Side-chain replacements in a nanobody against ribosome-binding factor A

A glutamate projects from a helix of bacterial ribosome-binding factor A, between two aspartates, and three side chains of the starting nanobody converge on it. Beside this acidic patch lie strands bearing tyrosines and charged residues, and a loop leading into another helix. All structures and outcomes here are computed rather than measured, so binding is only ever predicted.

Target sequence: MNFEVIDAMARQRRVYKIAEQIRSTIATRLLRLSDPRINMITVTSVHLSGDLRLAKIYWTATDGKKRIDEIEDGLASATGVLKRAIGSELKMKFVPELRFYYDDTLDLQEETVKLLKKVGVLKE

Starting nanobody: DVQLQASGGGSVQAGGSLRLSCVASQNVFGDGSPGWYRQVPGSQRERVALIIGRTIDYAGSVEGRFTISRDNAKNSIYLQMNNLKPEDSAVYYCRAVLYGPYWGQGTQVTVSS

The predicted pose of the binder on its target:
């Protein structure tokens, strides 16, 4: 590998490390919140932009699709405390903007299974 | 700072159609779980149609009759309402979650028998 490729890989590893630190900080802090709308959700991944300005936080929960309204409202209310925790834990002067997304992976798998059963590929 | 403008309501006879539009002042429909809700005076606001990830969730009472869609280039979501029934009469609200939540001001739908 040449120096340009090595340098690009090092920058990408830094972004991944920060993203995992954000994921861990948020997951830990959510367990401590008393808000029943959000204290039992699971953070599945964090995708951090290369400029470190935007963190996309994917989550799931039992019956999360049915409760998505209340969970999204709770996350919006908690954004300030979550950003403060990130800033404190990671010693960041500029904490990224947080955007929360429902992780639809299981829903897509369920839709695929239903389709395969309908066309006879899978047994009931 | 983010404003949602709902429109397209009106009065129709049962069996008729309406198309609701919601335009945002910023690109807030591209992510999150945007959608449509409705409220009859004296009742709680109820979910009508939401875009959840790559799937769509409809209330059972409107499934097959209503279609939600999104146009990110126009910062808009839509609700095509077909085969309208008197029980669909309500104020319809759009909601965006990105940076939010944000709510539109509502648009009245009235379906006469």
């Amino acid at each position: 590998m040449n120096f340009e490729v090595i340098d690009a890989m090092a920058r990408q590893r830094r972004v991944y490390k920060i993203a995992e630190q954000i994921r861990s900080t948020i997951a830990t802090r959510l367990l401590r919140l008393s808000d029943p709308r959000i204290n039992m959700i699971t953070v599945t991944s964090v995708h951090l932009s290369g400029d470190l300005r935007l963190a996309k936080i994917y989550w799931t929960a039992t019956d999360g699709k049915k409760r998505i309204d209340e969970i999204e409202d709770g996350l919006a209310s908690a954004t300030g405390v979550l950003k403060r925790a990130i800033g404190s834990e990671l010693k960041m002067k500029f904490v990224p903007e947080l955007r929360f997304y429902y992780d639809d992976t299981l829903d897509l798998q369920e839709e695929t299974v239903k389709l395969l059963k309908k066309v006879g590929v899978l047994k009931e | 700072d983010v404003q949602l403008q709902a429109s397209g309501g009106g009065s129709v006879q049962a069996g008729g159609s309406l198309r609701l539009s919601c335009v945002a002042s910023q690109n807030v429909f591209g992510d999150g779980s945007p959608g449509w809700y409705r409220q009859v005076p004296g009742s709680q606001r109820e979910r009508v149609a939401l875009i959840i990830g790559r799937t769509i969730d409809y209330a059972g009472s409107v499934e097959g009759r209503f279609t939600i869609s999104r146009d990110n280039a126009k910062n808009s979501i839509y609700l095509q309402m077909n085969n309208l029934k008197p029980e669909d009469s309500a104020v319809y609200y759009c909601r965006a979650v990105l940076y939010g939540p944000y709510w539109g001001q509502g648009t009245q739908v009235t379906v006469s028998s």

Numbering runs sequentially along each chain and follows no antibody scheme. The glutamate is the target's E72, and the aspartates are D69 and D73. Every replacement is made in the nanobody, and each mutant is built on and compared with the current lead, initially the starting design.

(1) D31L replaces a CDR1 aspartate that hydrogen-bonds to the target's Y101 and rests against it. The mutant is expected to be a weaker binder, and its placement on the target is uncertain. Leucine is similar in size but cannot form that hydrogen bond, which may explain the loss.

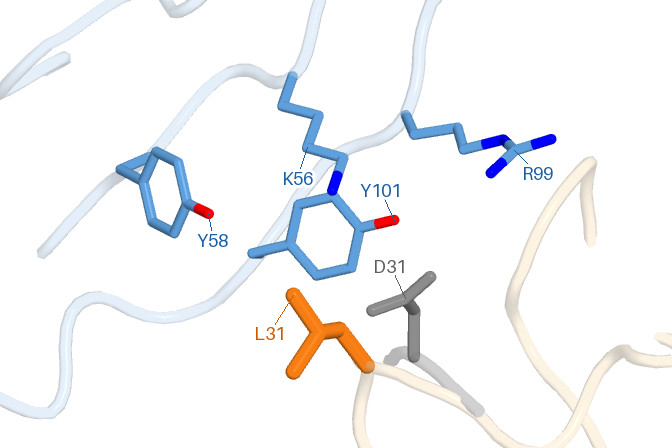
D31L beside the target's K56, R99 and Y101, with the old side chain gray, the new one orange and target residues blue. The close-ups each come from a single predicted structure, whose polar contacts are dashed; the text goes by what most predictions agree on, which may be fewer bonds.

(2) S33N changes a CDR1 serine that lies against the target's I68 and hydrogen-bonds to E72. It comes out far behind in the prediction, with no reliable binding arrangement. Asparagine is also polar, but its longer amide probably fits poorly where a small hydroxyl meets the helix.

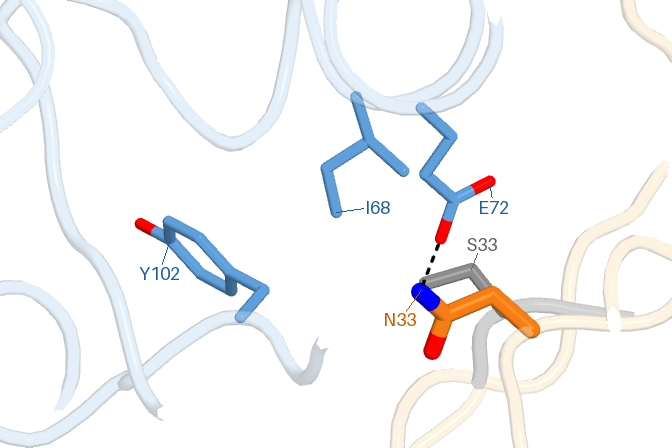
S33N with the target's I68, E72 and Y102.

(3) L98M exchanges the CDR3 leucine that leans on the target's R99. The prediction is essentially unchanged, and leucine stays. Methionine only grazes R99, while the nanobody's R95 gains packing against D69. The leucine's close fit seems dispensable.

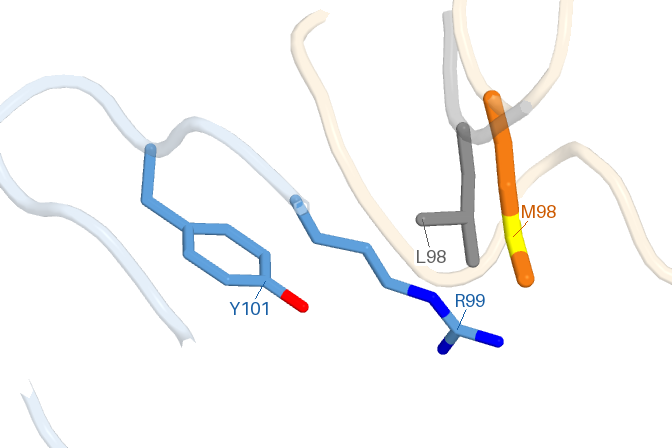
L98M with the target's R99 and Y101.

(4) D31Y puts an aromatic residue in place of the aspartate bonded to the target's Y101. Predicted binding is about level, so the current lead stands. Tyrosine packs and hydrogen-bonds with the target's R99 instead, while the nanobody's R54 loses L108 and its R95 loses the salt bridge to E72. A polar group, which leucine lacks, may matter more here than charge.

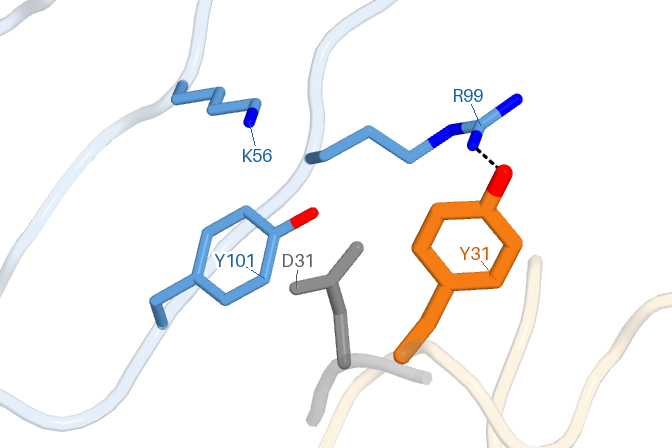
D31Y with the target's K56, R99 and Y101.

(5) R95K alters the CDR3 arginine that forms salt bridges with the target's D69, E72 and D73 and hydrogen-bonds to the D69 backbone. The mutant draws level in the prediction and is not retained. Lysine keeps only the bridge to D73, suggesting that a positive charge near the patch counts for more than the exact network.

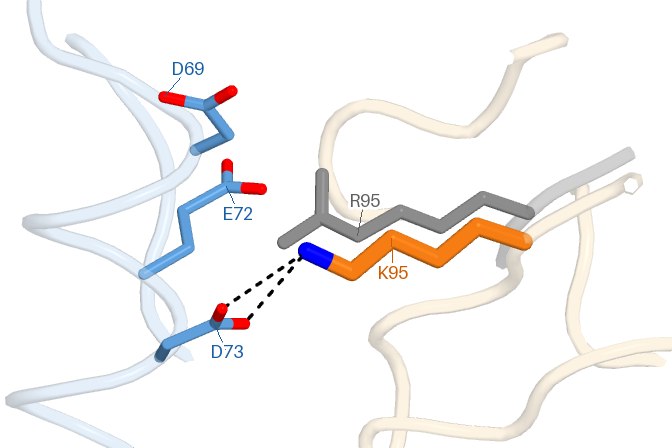
R95K facing the target's D69, E72 and D73.

(6) I52P replaces a CDR2 isoleucine nestled against the target's K65, I68 and Y102. A much weaker binder is expected, and the model finds no convincing complex. Proline offers less hydrophobic reach and lacks a backbone NH, so both packing and CDR2 shape may suffer.

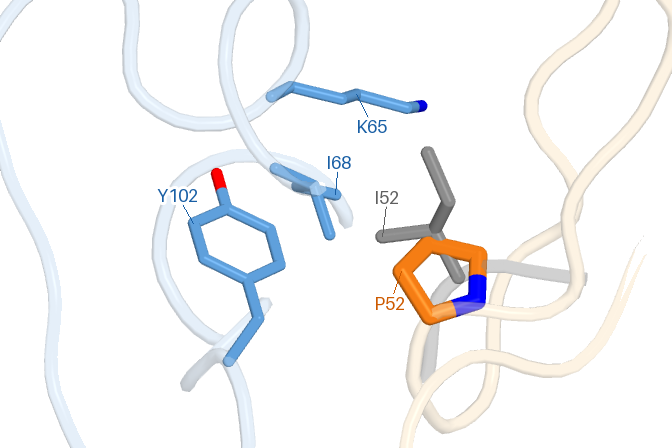
I52P with the target's K65, I68 and Y102.

(7) I52R places a long, charged side chain at the same contact with the target's K65, I68 and Y102. It falls far behind in the prediction, again without a dependable pose. This largely nonpolar spot, bordered by a lysine, probably accommodates a bulky cation badly.

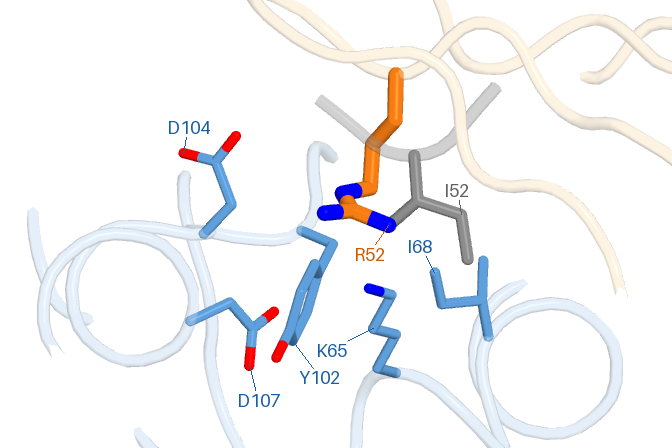
I52R with the target's K65, I68, Y102, D104 and D107.

(8) T55L and Y99H arrive together. The CDR2 threonine merely brushes the target's K65, D107 and L108, while the CDR3 tyrosine rests on E97 and hydrogen-bonds to R99. The double mutant is expected to be a stronger binder and becomes the current lead. Leucine settles against the target's D107 and L108, histidine packs and hydrogen-bonds with E97, and the nanobody's R95 gains packing on D69. Added nonpolar contact and the new hydrogen bond are both plausible causes, but their contributions cannot be separated.

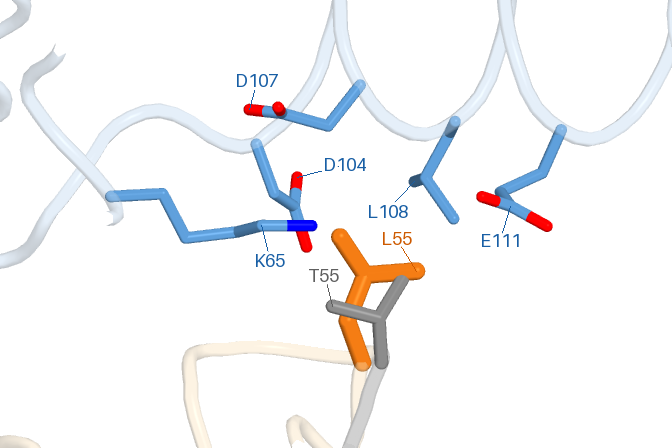
T55L with the target's K65, D104, D107, L108 and E111.

(9) G100K adds a side chain to a CDR3 glycine that hardly reaches the target's A76. It comes out ahead in the prediction and is carried forward. Lysine makes equally little contact, and the nanobody's H99 loses its hydrogen bond to E97, so the contacts do not explain the gain. Longer-range attraction to the acidic helix is one possibility.

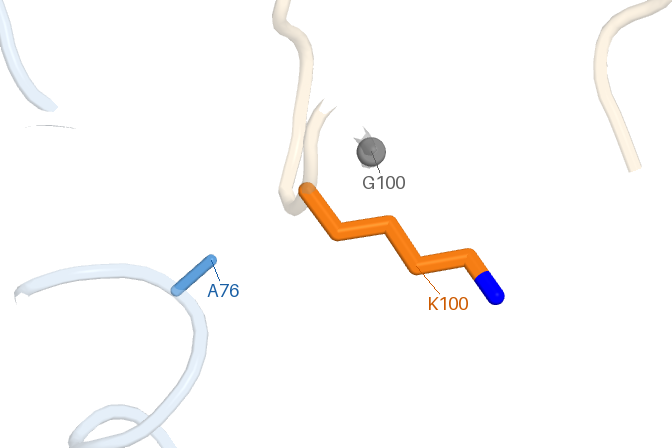
G100K near the target's A76.

(10) D31W and I52V are combined. The aspartate now bridges to the target's R99 as well as bonding to Y101, and the isoleucine touches K65, I68 and Y102. This pair is expected to be a weaker binder. Tryptophan spreads over the target's L54, K56, R99 and Y101 without the polar links, and valine no longer reaches K65. The nanobody's R54 also loses packing on D104, and its R95 loses the bridge to E72. Broader packing may not repay lost polar bonds, though neither replacement can be blamed alone.

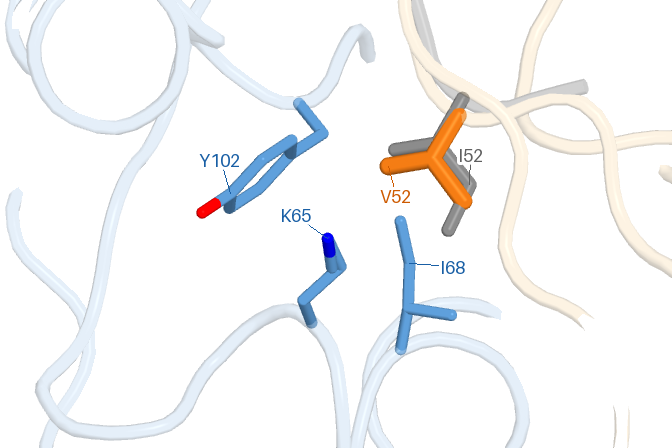
I52V with the target's K65, I68 and Y102.

(11) P34K replaces a CDR1 proline that has no persistent contact with the target. The prediction puts it ahead, making it the current lead. Lysine has no steady partner either, but the nanobody's D31 trades its bonds to R99 and Y101 for a salt bridge with K56, its P101 comes to rest on E72, and its S33 leaves I68. The benefit is probably indirect, perhaps through a change in loop shape.

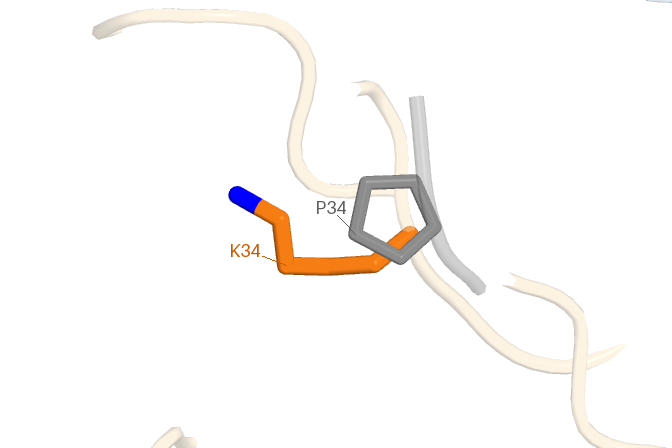
P34K, with no target residue close enough to be drawn.

(12) S33G removes the serine side chain that hydrogen-bonds to the target's E72. The mutant is expected to be a far weaker binder. Glycine scarcely meets E72, and the nanobody's I52 loses K65, although its R47 gains a salt bridge to D69. Small size alone seems insufficient without the hydroxyl.

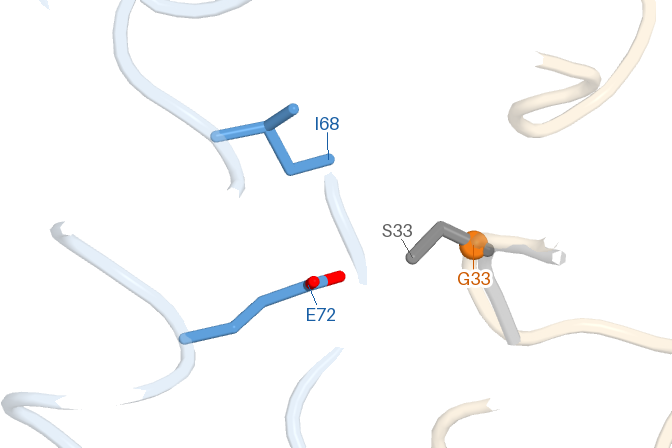
S33G with the target's I68 and E72.

(13) P101Y changes the nanobody's CDR3 proline, which now sits against the target's E72. It trails by a wide margin in the prediction, and no trustworthy pose emerges. Tyrosine may crowd the helix, or the loop may need proline's rigidity.

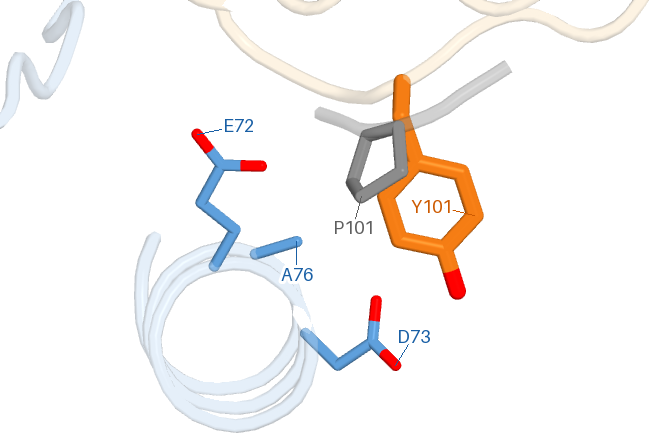
P101Y with the target's E72, D73 and A76.

(14) S33D substitutes a carboxylate for the hydroxyl bonded to the target's E72. A much weaker binder is predicted, with no secure placement. Aspartate would normally be unable to donate the hydrogen bond and would probably repel the glutamate.

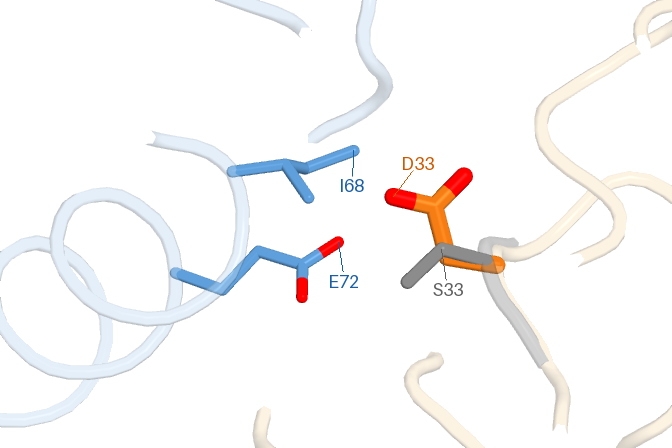
S33D laid onto the earlier design's pose, with the target's I68 and E72.

(15) L55R replaces the CDR2 leucine now lying against the target's D104, D107 and L108. It comes out behind in the prediction. Arginine keeps contact with D104 and L108 and forms a salt bridge with E111, but approaches the positively charged K65. The nanobody's R54 loses L108, while its R47 gains a bridge to D69. Repulsion and poorer packing may outweigh the new ion pairs.

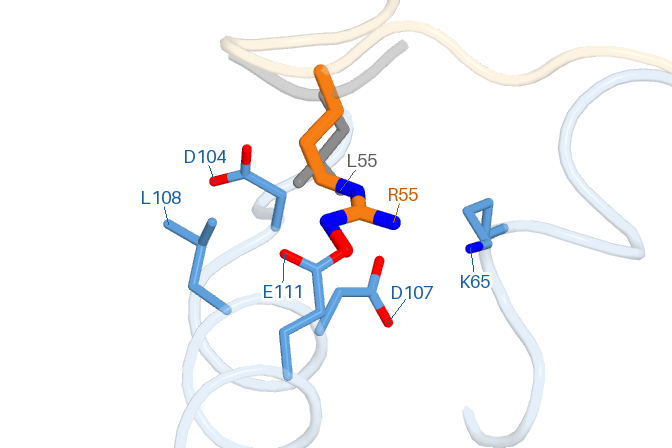
L55R with the target's K65, D104, D107, L108 and E111.

(16) R95I puts a hydrophobic residue in place of the arginine bridging the target's D69, E72 and D73. The prediction leaves it far behind and cannot position it with confidence. Since lysine was tolerated earlier, the likely problem is three carboxylates left without a positive partner.

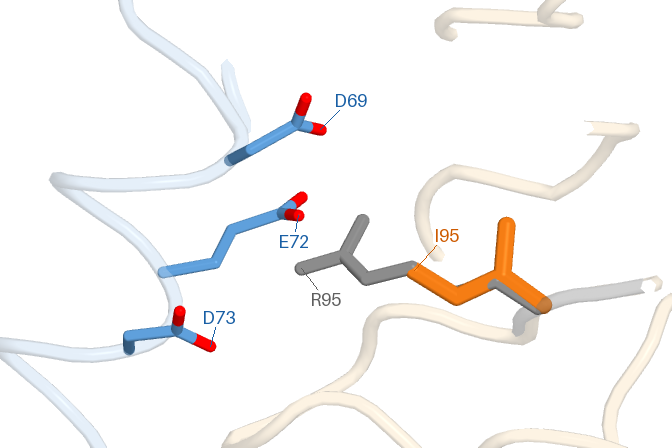
R95I laid onto the earlier design's pose, with the target's D69, E72 and D73.

(17) G53A adds a methyl group to a CDR2 glycine that just skims the target's D104. Expected binding hardly moves, and glycine remains. Alanine does pack against D104, but this small contact with a charged loop residue apparently adds little.

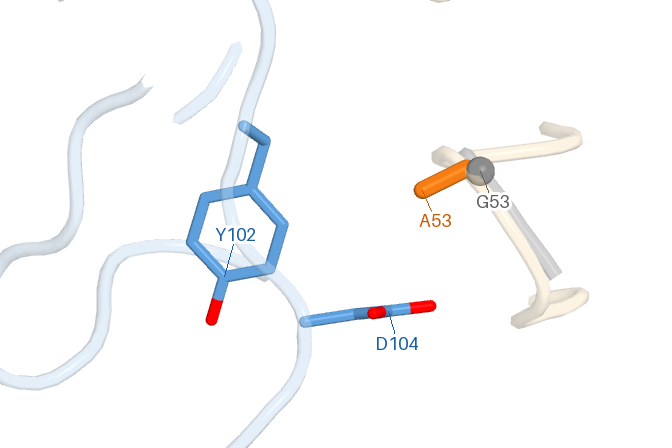
G53A with the target's Y102 and D104.

(18) S33T adds a methyl group to the serine bonded to the target's E72. The mutant is expected to be a stronger binder and becomes the current lead. Threonine preserves the hydrogen bond and packs against both I68 and E72. The nanobody's R47 gains bonds to D69 and the K66 backbone, while its I52 loses K65 and its V97 loses E72. Unlike asparagine, glycine or aspartate, threonine keeps the short hydroxyl, and its methyl probably improves the fit.

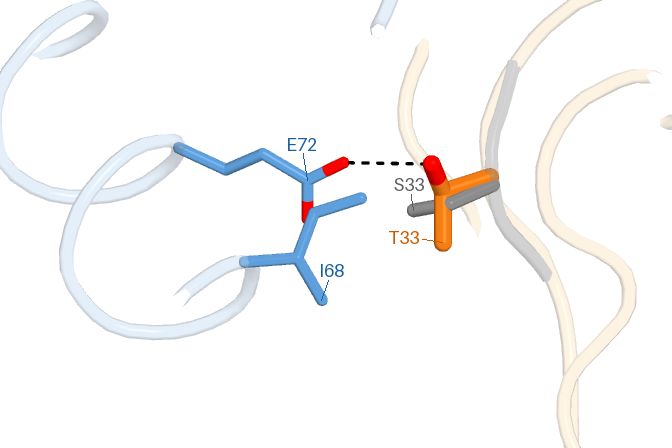
S33T with the target's I68 and E72.

(19) G32E replaces a CDR1 glycine in faint contact with the target's Y101. It comes out far behind in the prediction. Glutamate packs and hydrogen-bonds with Y101, but the nanobody's D31 loses its bridge to K56 and its H99 loses E97. The loop may need glycine's flexibility, or may tolerate adjacent acidic residues poorly.

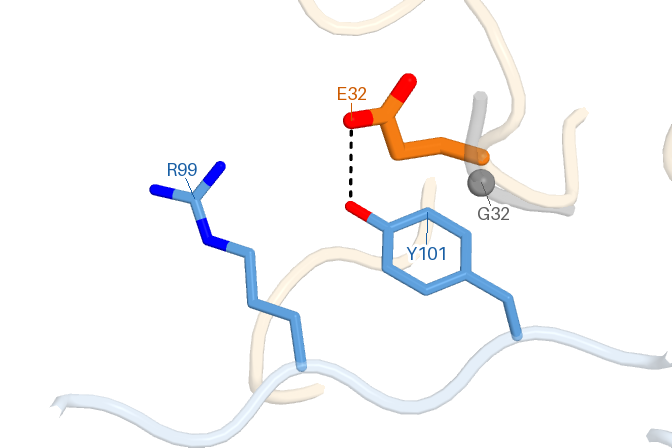
G32E with the target's R99 and Y101.

The best design overall is mutant 18, which carries S33T, P34K, T55L, Y99H and G100K. It is expected to be a much stronger binder than the starting nanobody, and its interface is modelled with confidence.

Final nanobody: DVQLQASGGGSVQAGGSLRLSCVASQNVFGDGTKGWYRQVPGSQRERVALIIGRLIDYAGSVEGRFTISRDNAKNSIYLQMNNLKPEDSAVYYCRAVLHKPYWGQGTQVTVSS

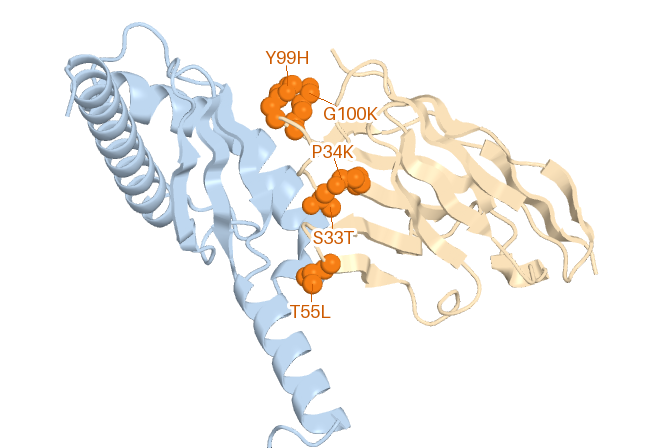
The final complex, with the target pale blue, the nanobody pale orange and side chains that differ from the start as orange spheres.

At the target's acidic helix, the predictions favor a positive side chain at nanobody position 95 and a short hydroxyl at 33, preferably threonine, to bond with E72 and cover I68. The nanobody's framework residues Y37 and R47 engage D69, and its R54 pairs with D104, although these positions were never varied. Isoleucine at 52 suits the target's I68 and Y102, and leucine at 55 is preferred to arginine beside L108. Along the strands, position 31 does best with aspartate or tyrosine, while histidine at 99 is supported only jointly with leucine at 55. Lysines at 34 and 100 are favored despite little direct contact.

The predictions argue against removing the charge at 95 or the hydroxyl at 33, against proline or arginine at 52, and against leucine at 31. They also favor keeping the nanobody's G32 and P101 over the larger residues tried, since an added contact can come at the expense of those around it.